The target is the bacterial RutC family protein YjgH: MLDKRTPAAMPTPFAKYSHSVIVPAGTRMLFCSGQLGLGTDGVVPDDVGDQADLCFKAIGLMLADAGMDFADIVRVNAFVTDRAFMAGYMASRDRHMPSPPPASTLMIVSGFTRPEFKVEIEVIAAKRD

We start from this antibody Fv, with each chain numbered sequentially: VH: QVQLQQSDAELVKPGASVKISCKASGYDFIFSNMHWVKQKPEQGLEWIGYIMPIFGVTKYNEKFKGKATLTADKSSSTAYMQLNSLTSEDSAVYFCKMSSEDYWGQGTTLTVSS VL: DIVMTQSQKFMSTSLGNRVSVTCKASQNIYRSLAWFQQKPGQSPKTLIYSASKRYSGVPDRFTGSGSGTDFTLTINNVQSEDLAEYFCQQDRIGYQTFGGGTKLEIK

Modelled complex:
Amino acid sequence: MLDKRTPAAMPTPFAKYSHSVIVPAGTRMLFCSGQLGLGTDGVVPDDVGDQADLCFKAIGLMLADAGMDFADIVRVNAFVTDRAFMAGYMASRDRHMPSPPPASTLMIVSGFTRPEFKVEIEVIAAKRD
Amino acid sequence: QVQLQQSDAELVKPGASVKISCKASGYDFIFSNMHWVKQKPEQGLEWIGYIMPIFGVTKYNEKFKGKATLTADKSSSTAYMQLNSLTSEDSAVYFCKMSSEDYWGQGTTLTVSS
Amino acid sequence: DIVMTQSQKFMSTSLGNRVSVTCKASQNIYRSLAWFQQKPGQSPKTLIYSASKRYSGVPDRFTGSGSGTDFTLTINNVQSEDLAEYFCQQDRIGYQTFGGGTKLEIK
Repeated sequence: MLDKRTPAAMPTPFAKYSHSVIVPAGTRMLFCSGQLGLGTDGVVPDDVGDQADLCFKAIGLMLADAGMDFADIVRVNAFVTDRAFMAGYMASRDRHMPSPPPASTLMIVSGFTRPEFKVEIEVIAAKRD
Repeated sequence: QVQLQQSDAELVKPGASVKISCKASGYDFIFSNMHWVKQKPEQGLEWIGYIMPIFGVTKYNEKFKGKATLTADKSSSTAYMQLNSLTSEDSAVYFCKMSSEDYWGQGTTLTVSS
Repeated sequence: DIVMTQSQKFMSTSLGNRVSVTCKASQNIYRSLAWFQQKPGQSPKTLIYSASKRYSGVPDRFTGSGSGTDFTLTINNVQSEDLAEYFCQQDRIGYQTFGGGTKLEIK
């Protein structure tokens, strides 16, 4: 079981994340490549939230391939190309994260491989063998 | 705490269809994949497939493609398995099972008899 | 596909004895192996996860060992309530496969 922690001595998280996650010994780990908002039909939606939903669907498929699910996510790293996209990304993230939530990082970056991509998301997961 | 409550035993005729339910409680239903398992007497356990309730995406054991259809209702936290074109080979106990934890439903006995 | 094999279908023993149930995987599953107990008319109950870790509330007399492809469930000091069928399961990859089961009978 992942031990998702929010120490009482720290401020309450201001968004849906835990301050830290302890991964028990004897787990296998899954490191996912960053996902971009490209649908299987080759379409990149204009909305950052829709792109993030596609990223999380791809992540769900990678988790399931490894015998894991969203409850096994240790941390989420996300990158958006504009501060205006933070809210749309966070709304998508919050729809895909269980409680208690994983650790999380969100950064503003200058861009990705194609200009229509607005968000990239990667996760690390762990599950007991 | 975590509970998977399955629907009652079924007695059905060959050629019919049946829909078995699995109601989940004590965890957030959409974030854990739900597996279905068949158990025949003296033949052990056989994996049927899973559903990702958050997306409605399914994966099936090839043996059960066309036989089983997995669905989920997020609002009621209930997973379903429909079995079609029933024969005596479908007579078994069917279990739902969480992916992320080793919790099992109580099982649903299906008897296909003329 | 990963095939799980339990070569013994039936075992018979007396109270207080030690028994060992074996399980073989067709390929390396590291420690991604669980053992279940299923009593007649009941759903399976987890005994062992990660090959050797006892689930909460499982007595010390149940021990799991092995890794890779060869795994063993050992029941020491067999009790009357241990009358059950025992299954192994892998969960290394996105599908689940089970051993054929071993029925333990107590004389």

Every structure and effect we discuss comes from a computational prediction, not a measurement.

## Candidate 1

We begin with heavy Asn33 to Phe and light Gly94 to Ala. Predicted affinity is far lower. The ring settles against target Ala64 and Met68 through Phe70, but two backbone hydrogen bonds disappear: heavy 33 with target Asp69, and light 94 with target Asp65. The added packing probably cannot repay those losses. The starting design remains our reference.

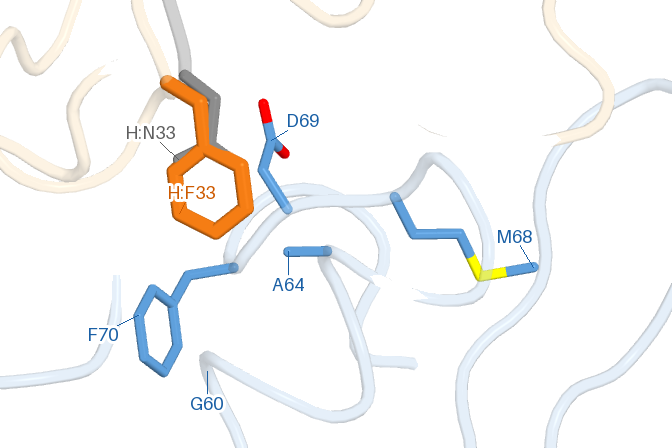
Heavy Asn33 (gray) to Phe (orange), with target residues including Ala64, Asp69 and Phe70 in blue. Throughout, dashed lines are the polar contacts of just the one model drawn; the discussion ignores those that don't recur across predictions.

## Candidate 2

Heavy Phe31 to Ala, with heavy Ser99 to His, is predicted to destabilize the complex greatly. Phe31 covers target Phe70 and Arg95 through Pro98; alanine keeps only Pro98, though it adds a backbone bond to target Ala71. His99 trades target Lys127 for Gly67 and Asp69. Uncovering that patch is a likely cost, but we cannot separate the mutations.

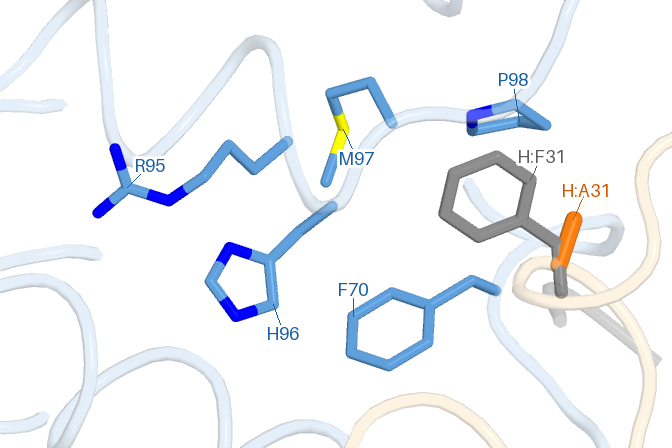
Heavy Phe31 to Ala, beside target Phe70 and Arg95 through Pro98.

## Candidate 3

Heavy Ser100 to His leaves predicted affinity about the same. Serine only grazes the target, whereas histidine hydrogen-bonds to its Asp72. Meanwhile, heavy Ser99 loses its backbone bond to target Lys127, so gain and loss may cancel. We keep the reference.

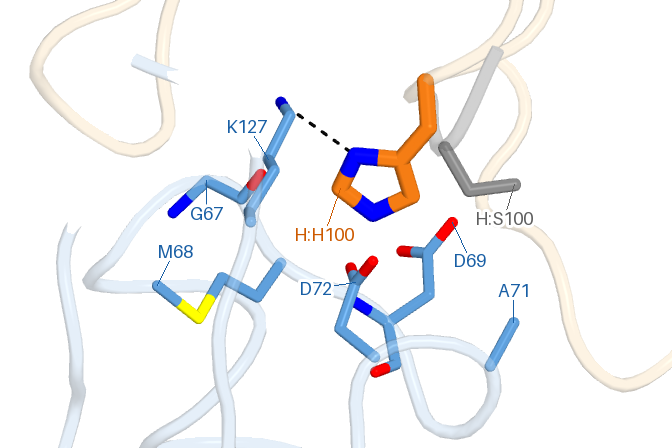
Heavy Ser100 to His, near target Asp69, Asp72 and Lys127.

## Candidate 4

With light Ser32 to Tyr, predicted binding is essentially unchanged. A hydrogen bond to target Asp129 gives way to packing against target Arg28. Nearby, light Asp91 gains a salt bridge to Arg28, while light Ser50 loses a backbone bond to Asp129. It looks like an even trade, and serine stays.

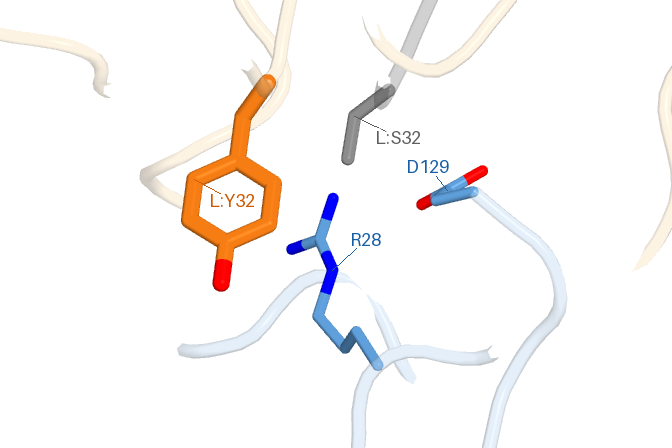
Light Ser32 to Tyr, with target Arg28 and Asp129.

## Candidate 5

Heavy Ser99 to Asn, in CDR-H3, is predicted to stabilize the complex. The backbone bond to target Lys127 survives, and the longer amide adds hydrogen bonds to target Asp69 and the Gly67 backbone. Heavy Asp102 also gains a salt bridge to target Arg128. Adding polar partners while keeping the old one plausibly explains the gain. This becomes the reference.

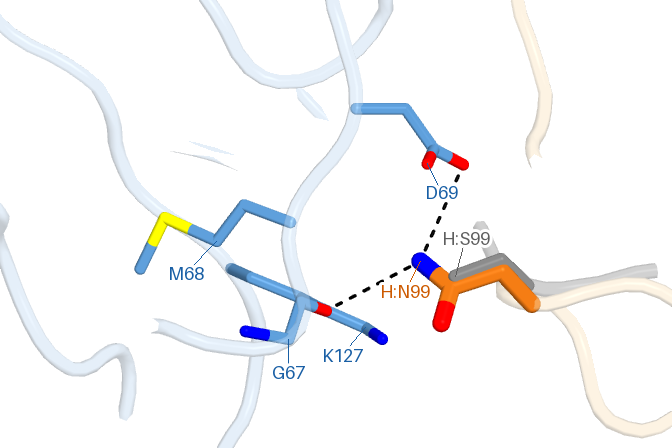
Heavy Ser99 to Asn, among target Gly67, Asp69 and Lys127.

## Candidate 6

Next come heavy Ile30 to Tyr and light Arg92 to Lys, and predicted affinity is lower. Heavy 30 only brushes target Arg95 either way, and light 92 stays positive near target Arg28. These contacts explain little, although heavy Asn33 loses a hydrogen bond to target Asp69 and heavy Asn99 stops packing there.

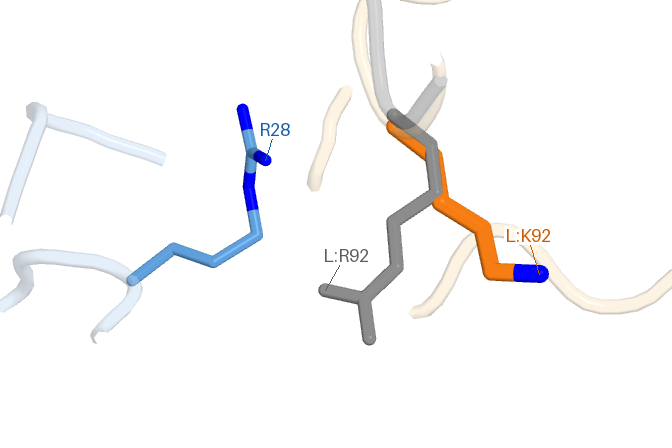
Light Arg92 to Lys, beside target Arg28.

## Candidate 7

Heavy Phe55 to Tyr plus light Arg92 to Gly is predicted to impair binding. The ring still rests on target Lys57 and Phe70, but now hydrogen-bonds to His96 and the Phe56 and Lys57 backbones. Glycine removes a like charge near target Arg28. Both sound helpful; perhaps burying a hydroxyl or loosening the loop costs more.

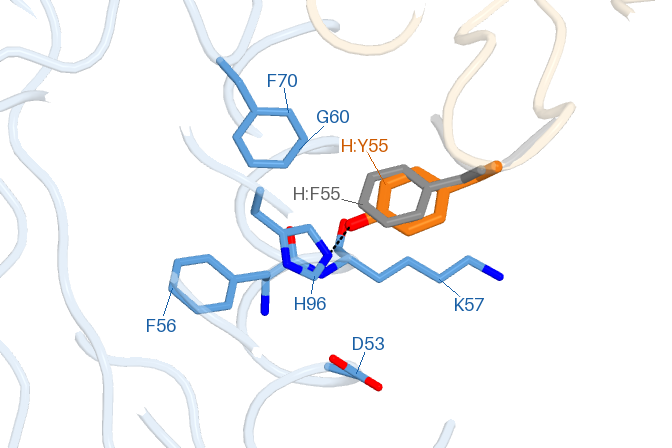
Heavy Phe55 to Tyr, with target Phe56, Lys57, Phe70 and His96.

## Candidate 8

Light Lys53 to Ser makes no real difference to predicted affinity. Lysine skims target Ala25 and Gly26, and serine has no lasting contact, suggesting a peripheral position. The same target Asp69 contacts vanish as in candidate 6, so they alone hardly explain that setback. The reference stands.

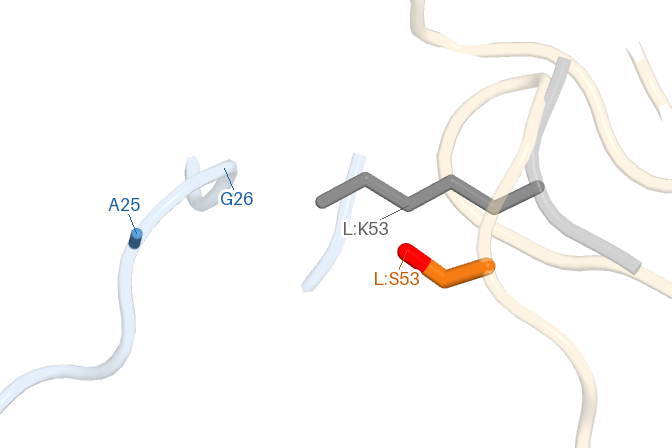
Light Lys53 to Ser, near target Ala25 and Gly26.

## Candidate 9

Now take heavy Ile54 to Phe and heavy Ser100 to Gly. The pair is predicted to destabilize the complex. Phenylalanine extends the packing from target His96 to Arg95, while position 100 stays marginal. Heavy Asn33 and Asn99 lose contacts with target Asp69. A more flexible CDR-H3 could be responsible, but so could the bulkier ring.

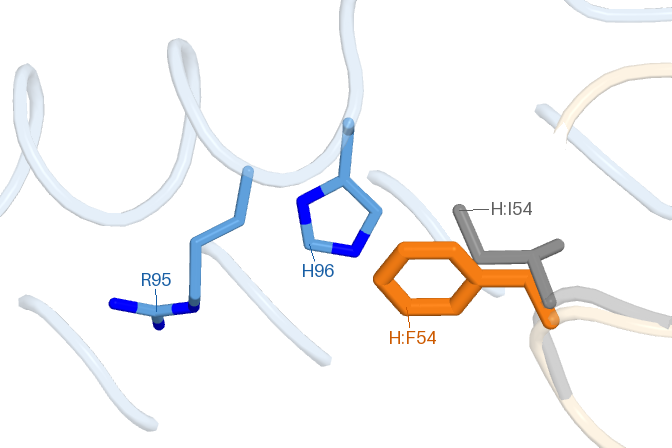
Heavy Ile54 to Phe, beside target Arg95 and His96.

## Candidate 10

For heavy Phe31 to Trp with light Ser32 to Gly, predicted affinity is much lower. Tryptophan keeps target Met97 and Pro98 but exchanges His96 for Phe70. Glycine, lacking serine's hydroxyl, holds target Asp129 only through backbone. The larger ring may fit poorly, or the hydroxyl may be missed.

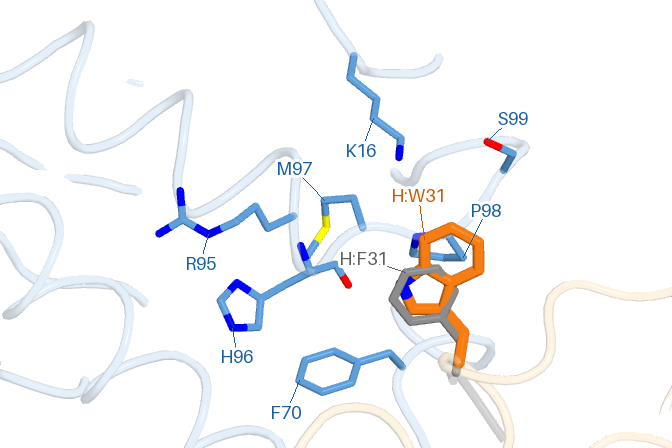
Heavy Phe31 to Trp, with target Phe70, His96, Met97 and Pro98.

## Candidate 11

Light Gly94 to Tyr is predicted to be roughly neutral. The backbone bond to target Asp65 persists, and the ring lies against that residue. So a large side chain fits here, and the bond may matter more than size. Glycine stays in the reference.

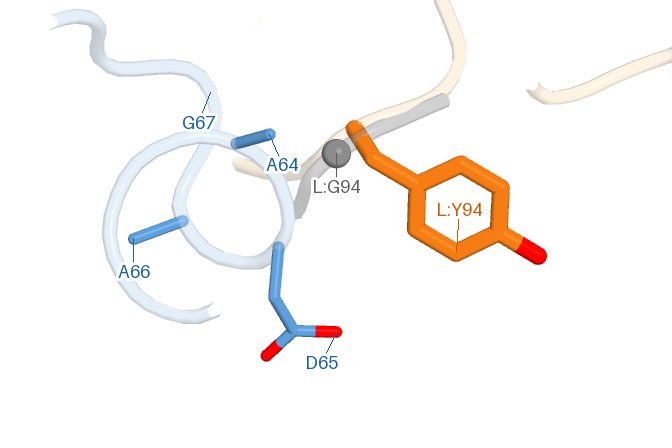
Light Gly94 to Tyr, along target Ala64 through Gly67.

## Candidate 12

Heavy Ser100 to His returns alongside light Asp91 to Gln, and predicted affinity holds about level. Histidine again reaches target Asp72 and now leans on Ala71. Glutamine keeps the backbone bond to target Arg28 but gives up the salt bridge, hinting that this negative charge is dispensable. Neither mutation carries forward.

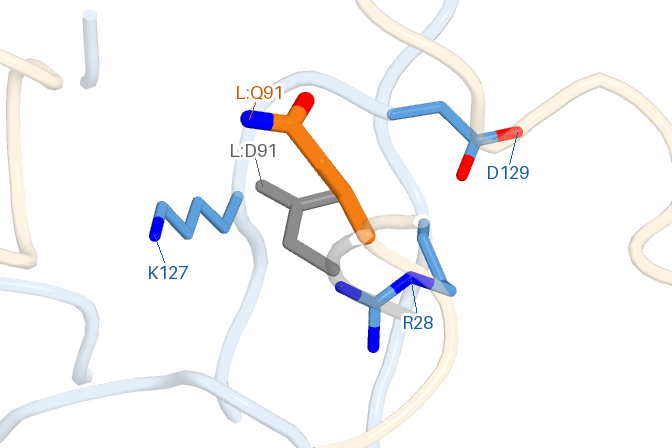
Light Asp91 to Gln, among target Arg28, Lys127 and Asp129.

## Candidate 13

Heavy Ile54 to Tyr and heavy Glu101 to Tyr are together predicted to impair binding severely. Tyr54 retains target His96 and hydrogen-bonds to Arg95, while position 101 scarcely meets the target before or after. However, heavy Asn33 and Asn99 both lose hydrogen bonds to target Asp69, so the damage may be indirect.

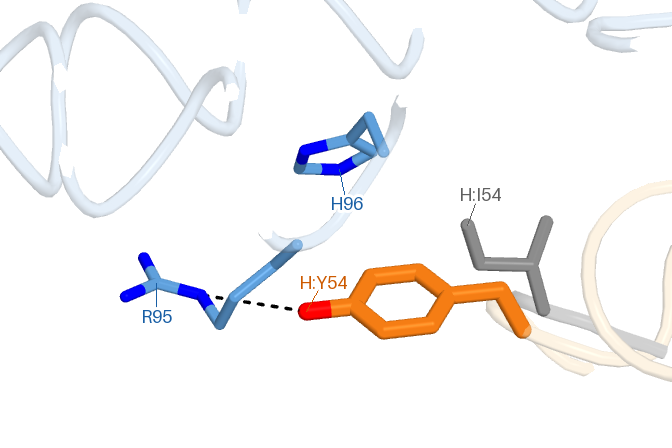
Heavy Ile54 to Tyr, beside target Arg95 and His96.

## Candidate 14

With heavy Asp28 to Glu and heavy Met52 to Ile, predicted affinity is higher. Aspartate has no stable partner, but the longer glutamate reaches target Pro98 and Ser99, bonding to the latter's backbone. Where methionine meets target Gly60, branched isoleucine sits against Leu61 and Ala64, plausibly a better match for this hydrophobic helix face. Either mutation could drive the gain, and both enter the reference.

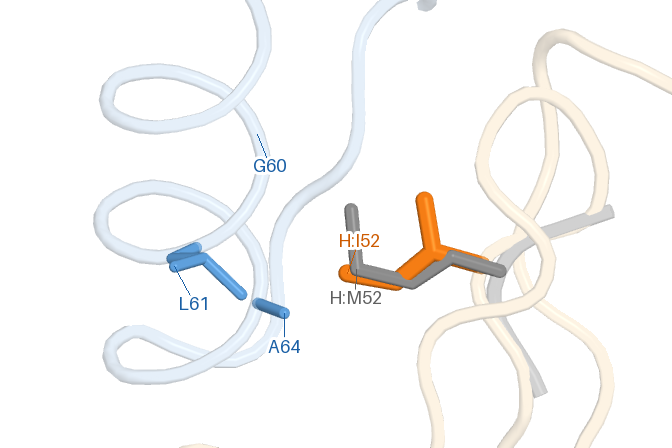
Heavy Met52 to Ile, with target Gly60, Leu61 and Ala64.

## Candidate 15

Heavy Tyr50 to Trp with light Ile93 to Ser leaves predicted binding much as it is. Either ring covers target Ala64, and light 93 stays at the fringe near target Asp65. The larger aromatic seems to add little, and we retain the reference.

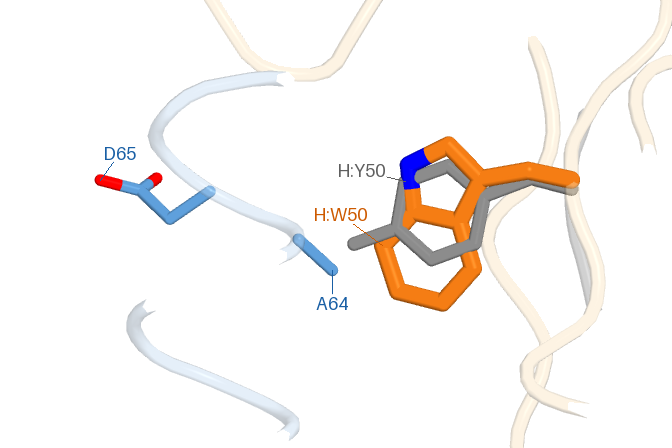
Heavy Tyr50 to Trp, near target Ala64 and Asp65.

## Candidate 16

Light Asp91 to Lys and light Ile93 to Thr are jointly predicted to improve binding. Position 91 keeps its backbone bond to target Arg28, but its salt bridge with target Lys127 becomes a like-charge encounter. In return, Lys91 and light Tyr49 press against target Asp129, and heavy Ser100 gains a backbone bond to Lys127. Thr93, like isoleucine, makes only glancing contact. The new contacts may outweigh the repulsion, though neither mutation is tested alone. Both join the reference.

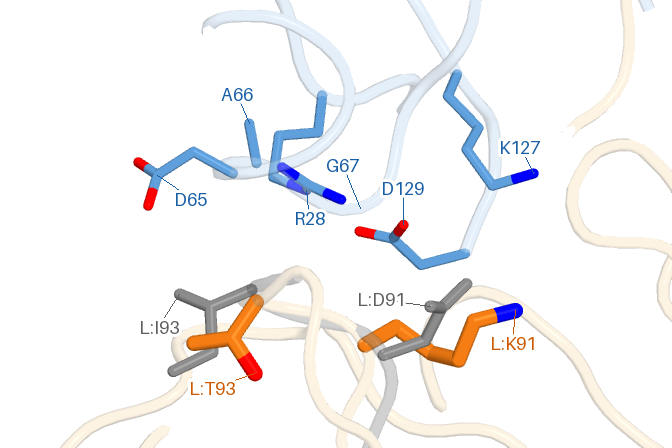
Light Asp91 to Lys and Ile93 to Thr, with target Arg28, Asp65, Lys127 and Asp129.

## What the predictions favor

Candidate 16 is the best overall, with far higher predicted affinity than the start. It carries heavy Glu28, Ile52 and Asn99, and light Lys91 and Thr93: VH: QVQLQQSDAELVKPGASVKISCKASGYEFIFSNMHWVKQKPEQGLEWIGYIIPIFGVTKYNEKFKGKATLTADKSSSTAYMQLNSLTSEDSAVYFCKMNSEDYWGQGTTLTVSS VL: DIVMTQSQKFMSTSLGNRVSVTCKASQNIYRSLAWFQQKPGQSPKTLIYSASKRYSGVPDRFTGSGSGTDFTLTINNVQSEDLAEYFCQQKRTGYQTFGGGTKLEIK

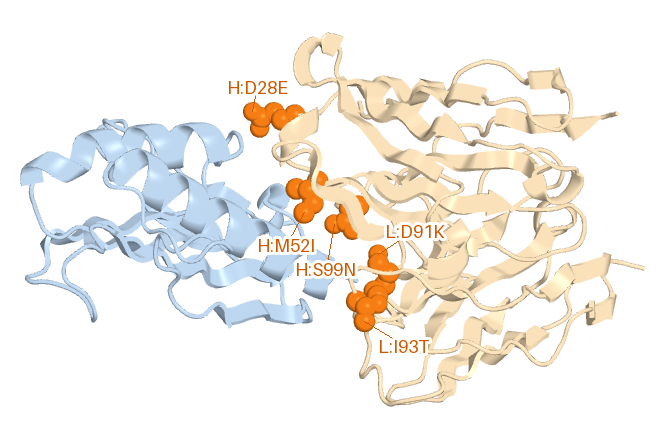
The final complex, with the target pale blue, the binder pale orange and the mutated side chains as orange spheres.

So what does YjgH want? First, the predictions favor fitted hydrophobic side chains: heavy Phe31, Ile54 and Phe55 around target Phe70 and His96, and heavy Ile52 with an aromatic at heavy 50 along the helix bearing target Leu61 and Ala64. Heavy Glu28 extends that footprint.

Second, they favor small polar residues around target Asp69: heavy Ser32, Asn33 and especially Asn99, the one gain isolated by a single mutation. Third, light Ser32, Tyr49, Ser50 and Lys91 hold the target's tail at Asp129, while light 94 offers its backbone to target Asp65.

They disfavor shrinking or enlarging heavy Phe31, aromatics at heavy 33 or 54, and a hydroxyl on heavy Phe55, though each warning comes from paired mutations. Throughout, an extra contact is no guarantee of higher predicted affinity, so we should always ask what it displaces.